Engineer: The target is a DUF3572 family protein from Rhizobium: MKNRDIPPGAEETAVAVLGWLANEPDMLSRFLALSGVQPGQLREAVNDPGFLAGMLEFLMQHEPTLMAFCAATETKPETVVSAHQQYVRPSLDSGEY

The starting nanobody, numbered sequentially, is: QVQLVESGGGVVQPGRSLRLSCAASGFTLRYSPTGWYRQAPGKQRELVASIFSSGGYTNYADSVKGRFTISRDNSKNTMYLQMNSLKPEDTAVYYCAKAEDVGGEVEQYWGQGTQVTVSS

The two are predicted to dock like this:
């Protein structure tokens, strides 16, 4: 089974956030601390759509961070919000229980 | 106020299982990075397992992969750690914790801890 039914635009947005974070060491460090992921585990973690959902949540919960990403990559904040919705819409954690 | 209450610790023989519970109040588990940590005497506290994000991403320390399972029941706002095939080196105080980004710094909120002792 491959990874998930994520629309290409949402996946492209997640990849853009990863690339941006790779060049933002202070922000990357905070994100990894929140996730519990060690730097050496990051390459494996990014293949998990739940991890990518959390990455998008990290941006959305910190407006200065979101605005910095959007300015650097010419991305609209709405695009980040939409990508996150695609990653969590059929999520087991959003009401499975 | 954030509160985390662990339960389920005890003394067991090697090879046996325990299930720890963490009842959370003052925040919603589904939206919060949370996890289990442990601290053996004379050692630093270490991450055992975490659940991160509303997408339910889990991460495990290498020493427990395949033996321990983290889960949560969002309707009860309770997190669990199922510990199978327990070994003496799993002996530690186990804590549940919540991480939060406060003003650009990550803070941890801890429960009181529950002792797990694995010995013959």
């Amino acid at each position: 089974m491959k990874n998930r039914d994520i629309p290409p635009g949402a996946e492209e947005t997640a990849v853009a956030v990863l690339g941006w974070l790779a060049n933002e060491p202070d922000m990357l460090s905070r994100f990894l601390a929140l996730s519990g992921v060690q730097p050496g585990q990051l390459r494996e973690a990014v293949n998990d759509p739940g991890f990518l959902a959390g990455m998008l949540e990290f941006l959305m919960q910190h407006e200065p961070t979101l605005m910095a990403f959007c300015a650097a990559t010419e991305t609209k904040p709405e695009t980040v919000v939409s990508a996150h919705q695609q990653y969590v819409r059929p999520s087991l954690d959003s009401g499975e229980y | 106020q954030v509160q985390l209450v662990e339960s389920g610790g005890g003394v067991v023989q090697p090879g046996r299982s325990l299930r720890l519970s963490c009842a959370a109040s003052g925040f919603t588990l589904r939206y919060s990075p949370t996890g289990w940590y442990r601290q053996a005497p004379g050692k630093q506290r270490e991450l055992v397992a975490s659940i991160f994000s509303s997408g339910g991403y889990t991460n495990y320390a290498d020493s427990v992969k395949g033996r321990f399972t983290i889960s949560r029941d969002n309707s009860k706002n309770t997190m669990y750690l199922q510990m199978n095939s327990l070994k003496p080196e799993d002996t530690a105080v186990y804590y549940c914790a919540k991480a939060e980004d406060v003003g650009g710094e990550v803070e941890q909120y801890w429960g009181q801890g529950t002792q797990v002792t694995v010995s013959s």

Analyst: All structures and binding effects here are computed, not measured.

Engineer: In the model, do the binder replacements S54V and G55S tighten or loosen the complex?

Analyst: Neither; predicted binding is about the same. In CDR2, V54 trades serine's hydrogen bond to target E57 for packing and keeps the backbone bond. S55 adds packing on target A53 and hydrogen bonds to G50 and E57, with no net benefit. The starting design remains the template, the best so far and the basis for the next mutant.

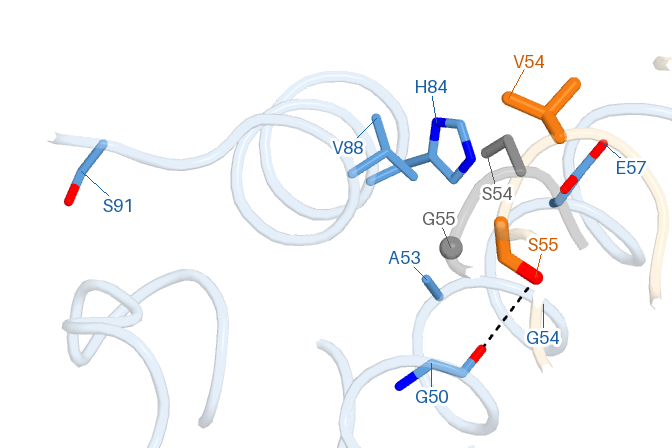
S54V and G55S near target G50, A53 and E57, with old side chains gray, new ones orange and target residues blue. In every panel, a dashed line is a polar contact in that particular model; some don't hold up in repeat predictions, and the text doesn't count them.

Engineer: Could S50Q with F52T weaken the interaction?

Analyst: Yes, it likely weakens it greatly. Binder S50 bonds to the backbone of target S35, while F52 lies against target F31, L34, S35, F51 and G54. The mutant cannot be placed reliably. Threonine may be too small for that largely nonpolar patch, though either replacement could contribute.

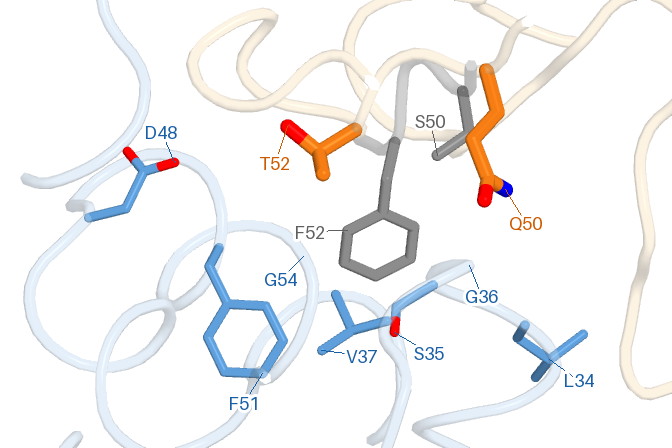
S50Q and F52T near target L34, S35, F51 and G54.

Engineer: Were the binder to carry P33R and A99R, how would it fare?

Analyst: Likely worse than the template. P33 in CDR1 and A99 in CDR3 both rest on target L34. No dependable pose emerges, perhaps because long, charged side chains are poor partners for that leucine.

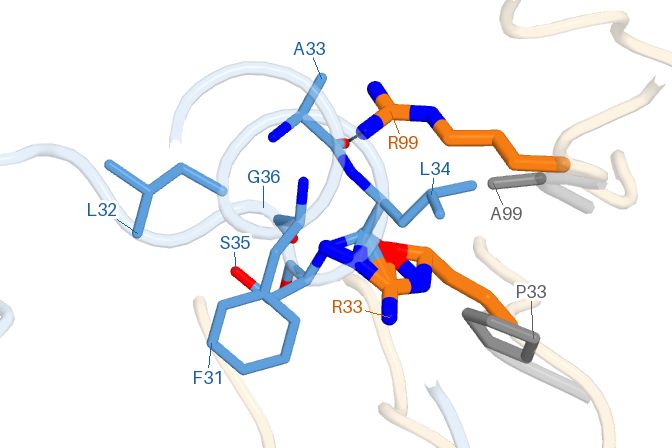
P33R and A99R near target F31, L34 and S35.

Engineer: Do S54W and G55R make this a better binder?

Analyst: No, it is predicted to be much the same. W54 keeps the backbone bond to target E57 and reaches V88. R55 touches target G50 and V88 and bonds to the backbone of Y87. This part of CDR2 seems to have room for bulk, but extra contacts do not guarantee a gain.

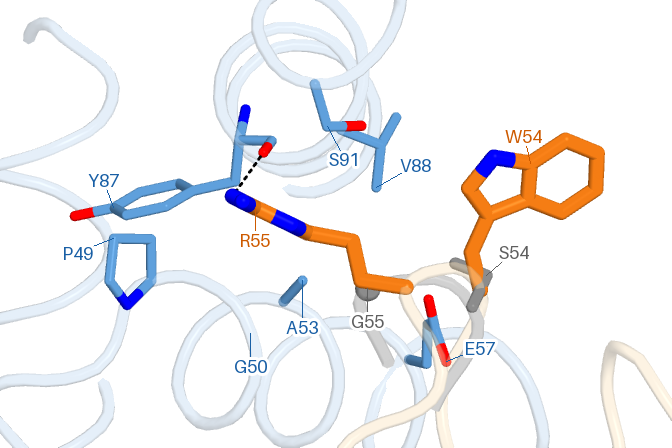
S54W and G55R near target G50, E57, Y87 and V88.

Engineer: Does the mutant with F52H and G104L enhance binding?

Analyst: No, predicted binding falls sharply, with no trustworthy pose. G104 in CDR3 only grazes target R30, whereas binder F52 covers the patch around target F31 and F51. The more polar histidine is the likelier culprit, but its effect is not isolated.

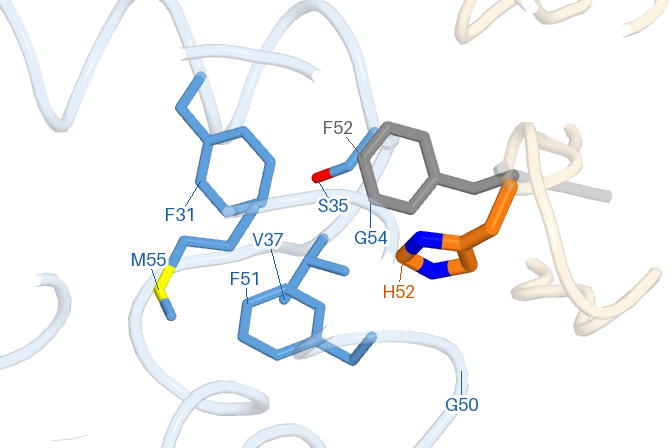
F52H near target F31, S35, F51 and G54.

Engineer: Do Y57N and G104M tighten or loosen the modelled complex?

Analyst: They loosen it greatly. Binder Y57, in CDR2, spreads across target V37, A45, D48, G50 and F51. Asparagine probably cannot cover as much surface, although the mutant's placement is uncertain and M104 may also matter.

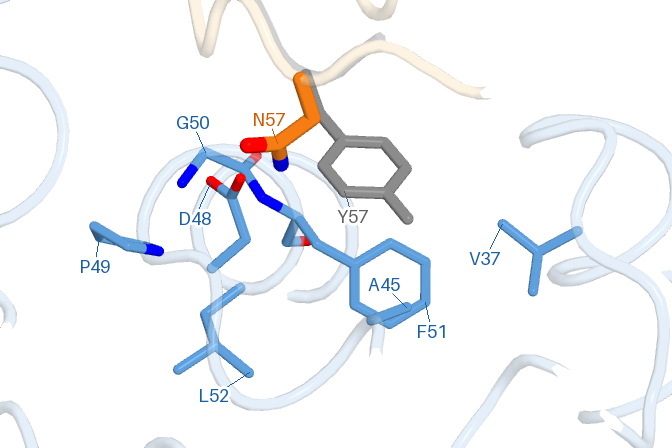
Y57N, overlaid on the template's pose, near target V37, A45, D48 and F51.

Engineer: Could F52R with N59S weaken the interaction?

Analyst: Yes, a large loss is predicted. The binder puts a charge where its F52 ring meets target F31 and F51, and shortens N59, which bonds to the backbone of target G36. Either could hurt, and the new contacts are too uncertain to interpret.

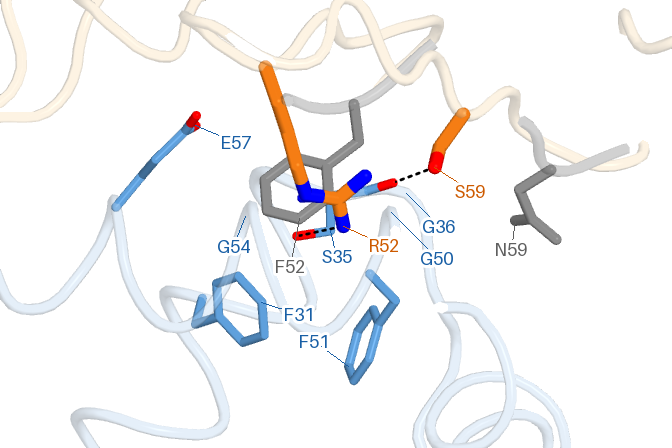
F52R and N59S near target F31, S35, G36 and F51.

Engineer: How would the binder fare with F52R and S53G?

Analyst: Likely far worse than the template, again without a reliable pose. Glycine removes the hydroxyl from binder S53, a hydrogen-bond partner of the target G50 backbone. Since this mutant and the previous one share F52R, suspicion falls on the arginine.

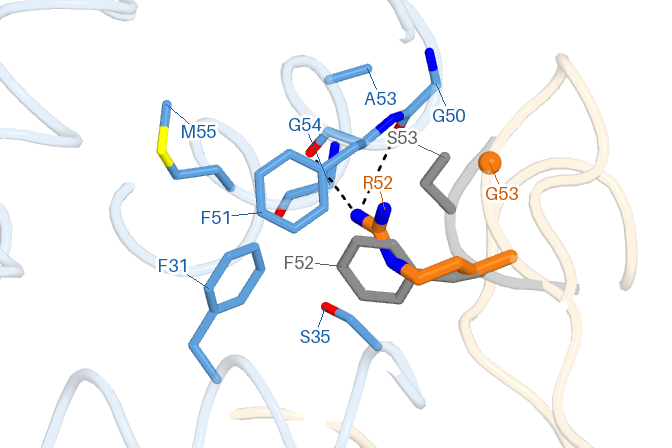
F52R and S53G near target F31, G50 and F51.

Engineer: Do S54K and Y57V make a better binder?

Analyst: No, a far worse one in the model, with no settled placement. Binder position 54, beside target E57, has already accepted valine and tryptophan. That points toward the loss of the binder's Y57 ring from around target D48 and F51, without clearing the lysine.

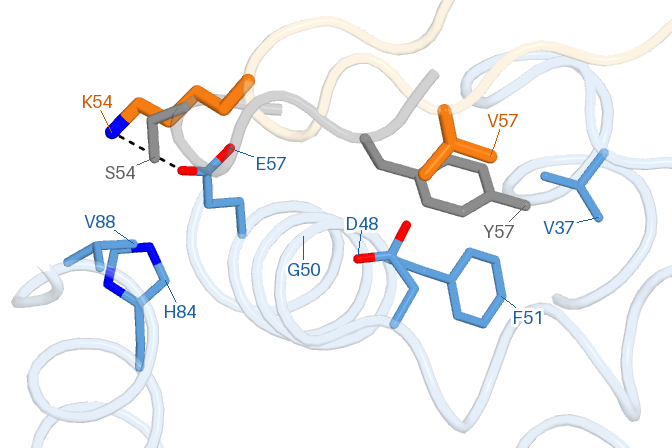
S54K and Y57V near target V37, D48, F51 and E57.

Engineer: Does F52N alone enhance binding?

Analyst: No, it greatly reduces predicted binding and leaves no credible pose. Here position 52 is isolated, so this replacement suffices for the loss. A small, polar amide presumably cannot stand in for a hydrophobic ring against target F31, L34 and F51.

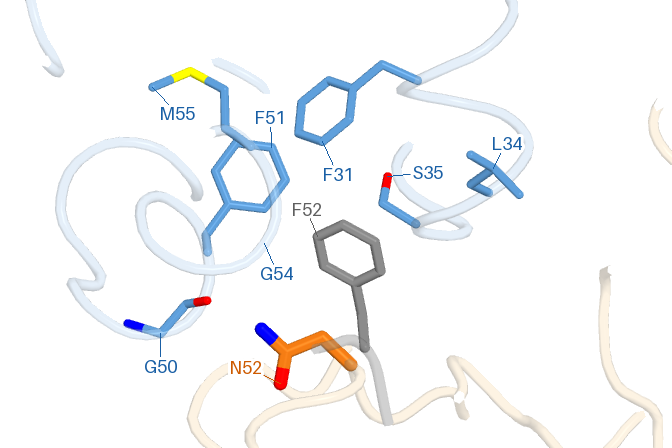
F52N, overlaid on the template's pose, near target F31, L34 and F51.

Engineer: Do S54N and Q108Y tighten or loosen the modelled complex?

Analyst: They tighten it, and this mutant becomes the template. N54 keeps only the backbone bond to target E57. In CDR3, Y108 brushes target A33, where glutamine has no steady contact. Meanwhile, binder S53 loses its bond to target G50, and binder Y57 leaves target A45. These contacts do not explain the gain.

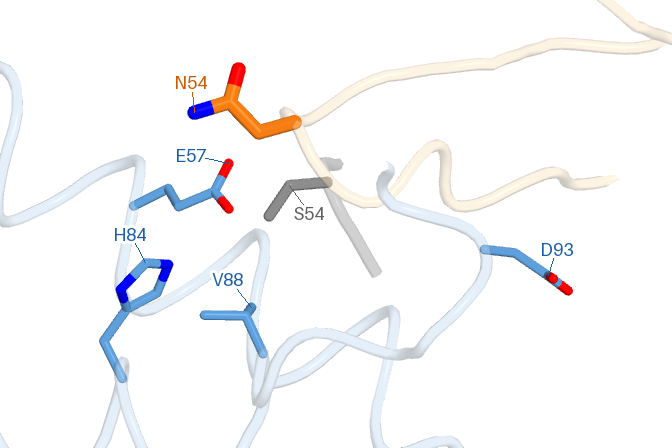
S54N near target E57, H84 and V88.

Engineer: Could D101E with V106E weaken the interaction?

Analyst: Yes, it likely weakens it severely. In CDR3, D101 forms a salt bridge with target R30, and V106 sits against target R30, A33 and L34. The mutant's pose is unresolved. E101 keeps the charge but may misplace it, while E106 brings charge to a partly nonpolar surface.

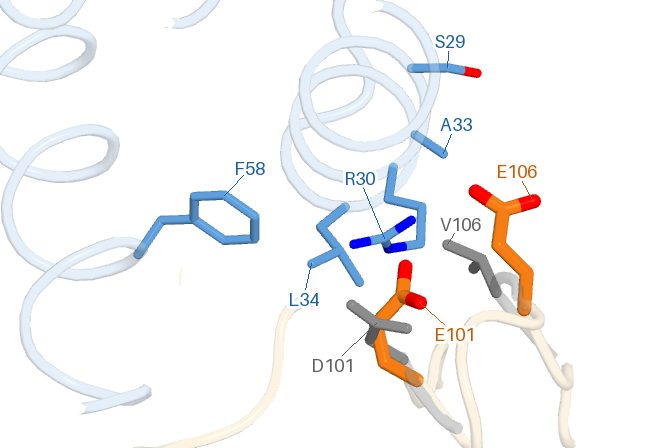
D101E and V106E, overlaid on the template's pose, near target R30, A33 and L34.

Engineer: Were the binder to carry F52Y and A99Y, how would it fare?

Analyst: Likely worse than the template, with no dependable pose. Binder F52 contacts target F31, S35 and G54, and binder A99 just reaches target L34. There may be too little room for the added hydroxyl at 52, the much larger side chain at 99, or both.

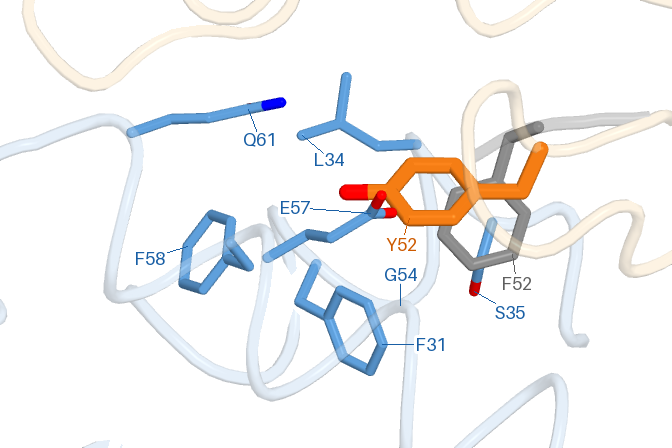
F52Y near target F31, S35 and G54.

Engineer: Does P33W make this a better binder?

Analyst: Yes, in the prediction it does, and it joins the template. Proline contacts only target L34. Tryptophan spans target F31, L34, S35, G54, F58 and Q61, and hydrogen-bonds to Q61. Its broad ring and NH donor appear to suit a hydrophobic surface with a polar edge. Nearby, binder F52 picks up target V37 and F51, while binder Y57 exchanges target V37 for A45.

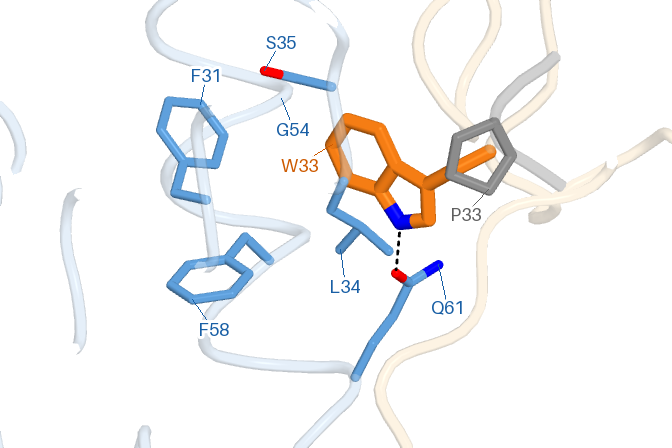
P33W near target F31, L34, F58 and Q61.

Engineer: Does the mutant with Y57N and G104Y enhance binding?

Analyst: No, it reduces predicted binding. Binder N57 bonds to target D48 and still touches G50, but gives up A45 and F51. Y104 only skims target R30. CDR3 gains contacts with target F58 and R30, yet binder N59 and Y60 lose their bonds to target Q41, and F52 loses target F31. The new contacts seem not to repay the lost ring at 57.

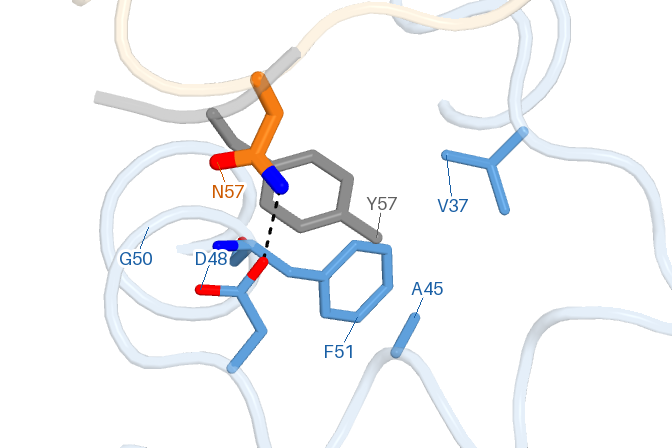
Y57N near target A45, D48, G50 and F51.

Engineer: Do N54Q and G55L tighten or loosen the modelled complex?

Analyst: They tighten it greatly, and both enter the template. Where glycine has no steady contact, L55 nestles against target P49, G50, A53 and V88. Q54 holds target E57 through a backbone bond, in place of asparagine's bond and packing. Binder S53 regains its bond to target G50, though F52 loses target F31. Leucine's fit to a nonpolar patch is a plausible cause, but neither replacement appears alone.

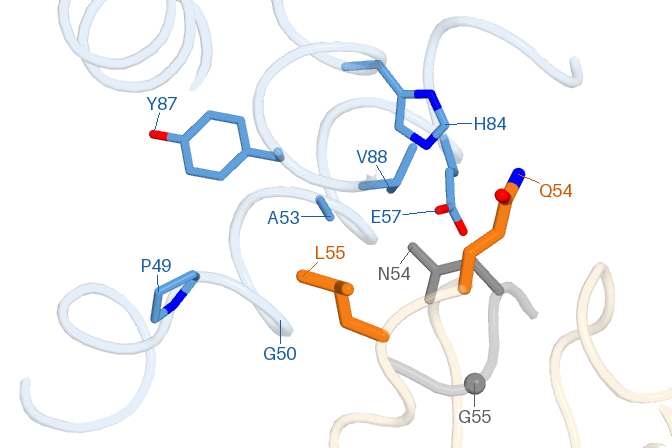
N54Q and G55L near target P49, G50, A53, E57 and V88.

Engineer: Could Y31L weaken the interaction?

Analyst: Unlikely; predicted binding stays similar, and the template keeps Y31. This CDR1 residue bonds through its backbone to target Q61, whereas leucine makes only a glancing contact. That bond seems to contribute little.

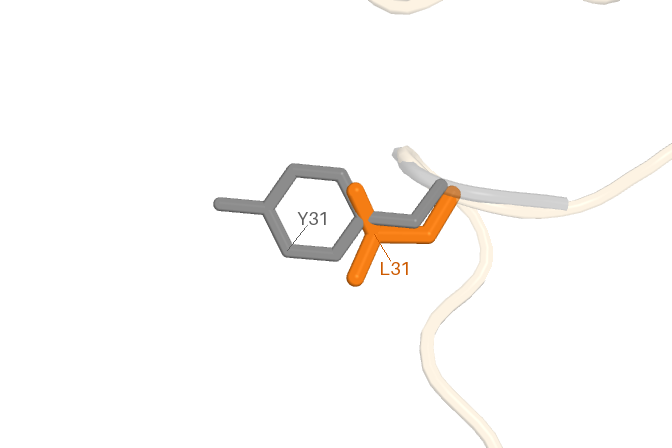
Y31L, with no target residue close enough to be drawn.

Engineer: How would the binder fare with Y31T and F52R?

Analyst: Likely far worse than the template. T31 scarcely reaches target Q61, much like the tolerated leucine. R52 touches target L34 and S35 and bonds to the L34 backbone, but abandons V37, F51 and G54. Binder Y57, N59 and A99 also lose packing. Arginine probably disrupts the hydrophobic center of the interface.

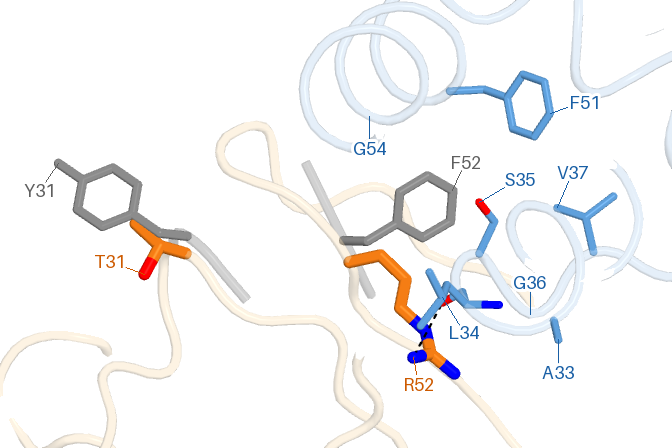
Y31T and F52R, with target L34, S35, V37 and F51.

Engineer: Which design is best overall?

Analyst: The one carrying P33W, S54Q, G55L and Q108Y, which has a confidently modelled interface and is predicted to bind far better than the start: QVQLVESGGGVVQPGRSLRLSCAASGFTLRYSWTGWYRQAPGKQRELVASIFSQLGYTNYADSVKGRFTISRDNSKNTMYLQMNSLKPEDTAVYYCAKAEDVGGEVEYYWGQGTQVTVSS

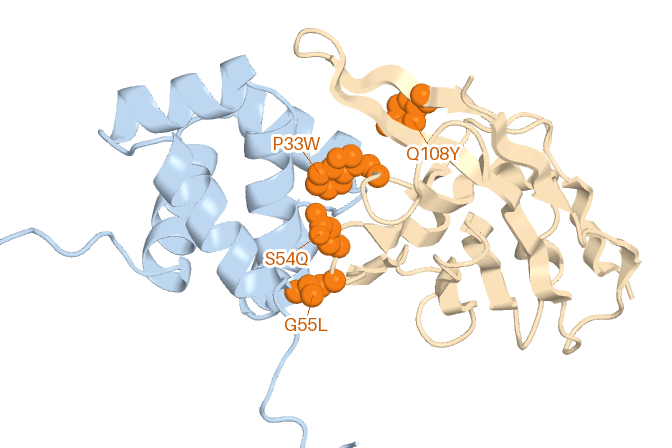
The final complex, with the target pale blue, the binder pale orange and side chains that differ from the start as orange spheres.

Engineer: What does this target want from a binder?

Analyst: The predictions favor broad hydrophobic coverage: binder W33 over target F31, L34 and F58, binder F52 against target S35, V37, F51 and G54, and binder Y57 across target A45, D48 and F51. They also favor L55, paired with Q54, with the leucine reaching target P49, A53 and V88.

Around that center, the favored design keeps hydrogen bonds from binder S50, S53 and N59 to the target backbone, D101 paired with target R30, and nonpolar A99 and V106 beside target L34. Binder position 54 accepts varied side chains, probably because its backbone can bond to target E57.

The predictions argue most directly against replacing binder F52, and also against shrinking Y57. From paired replacements only, they disfavor arginines at binder 33 and 99 and glutamates at 101 and 106.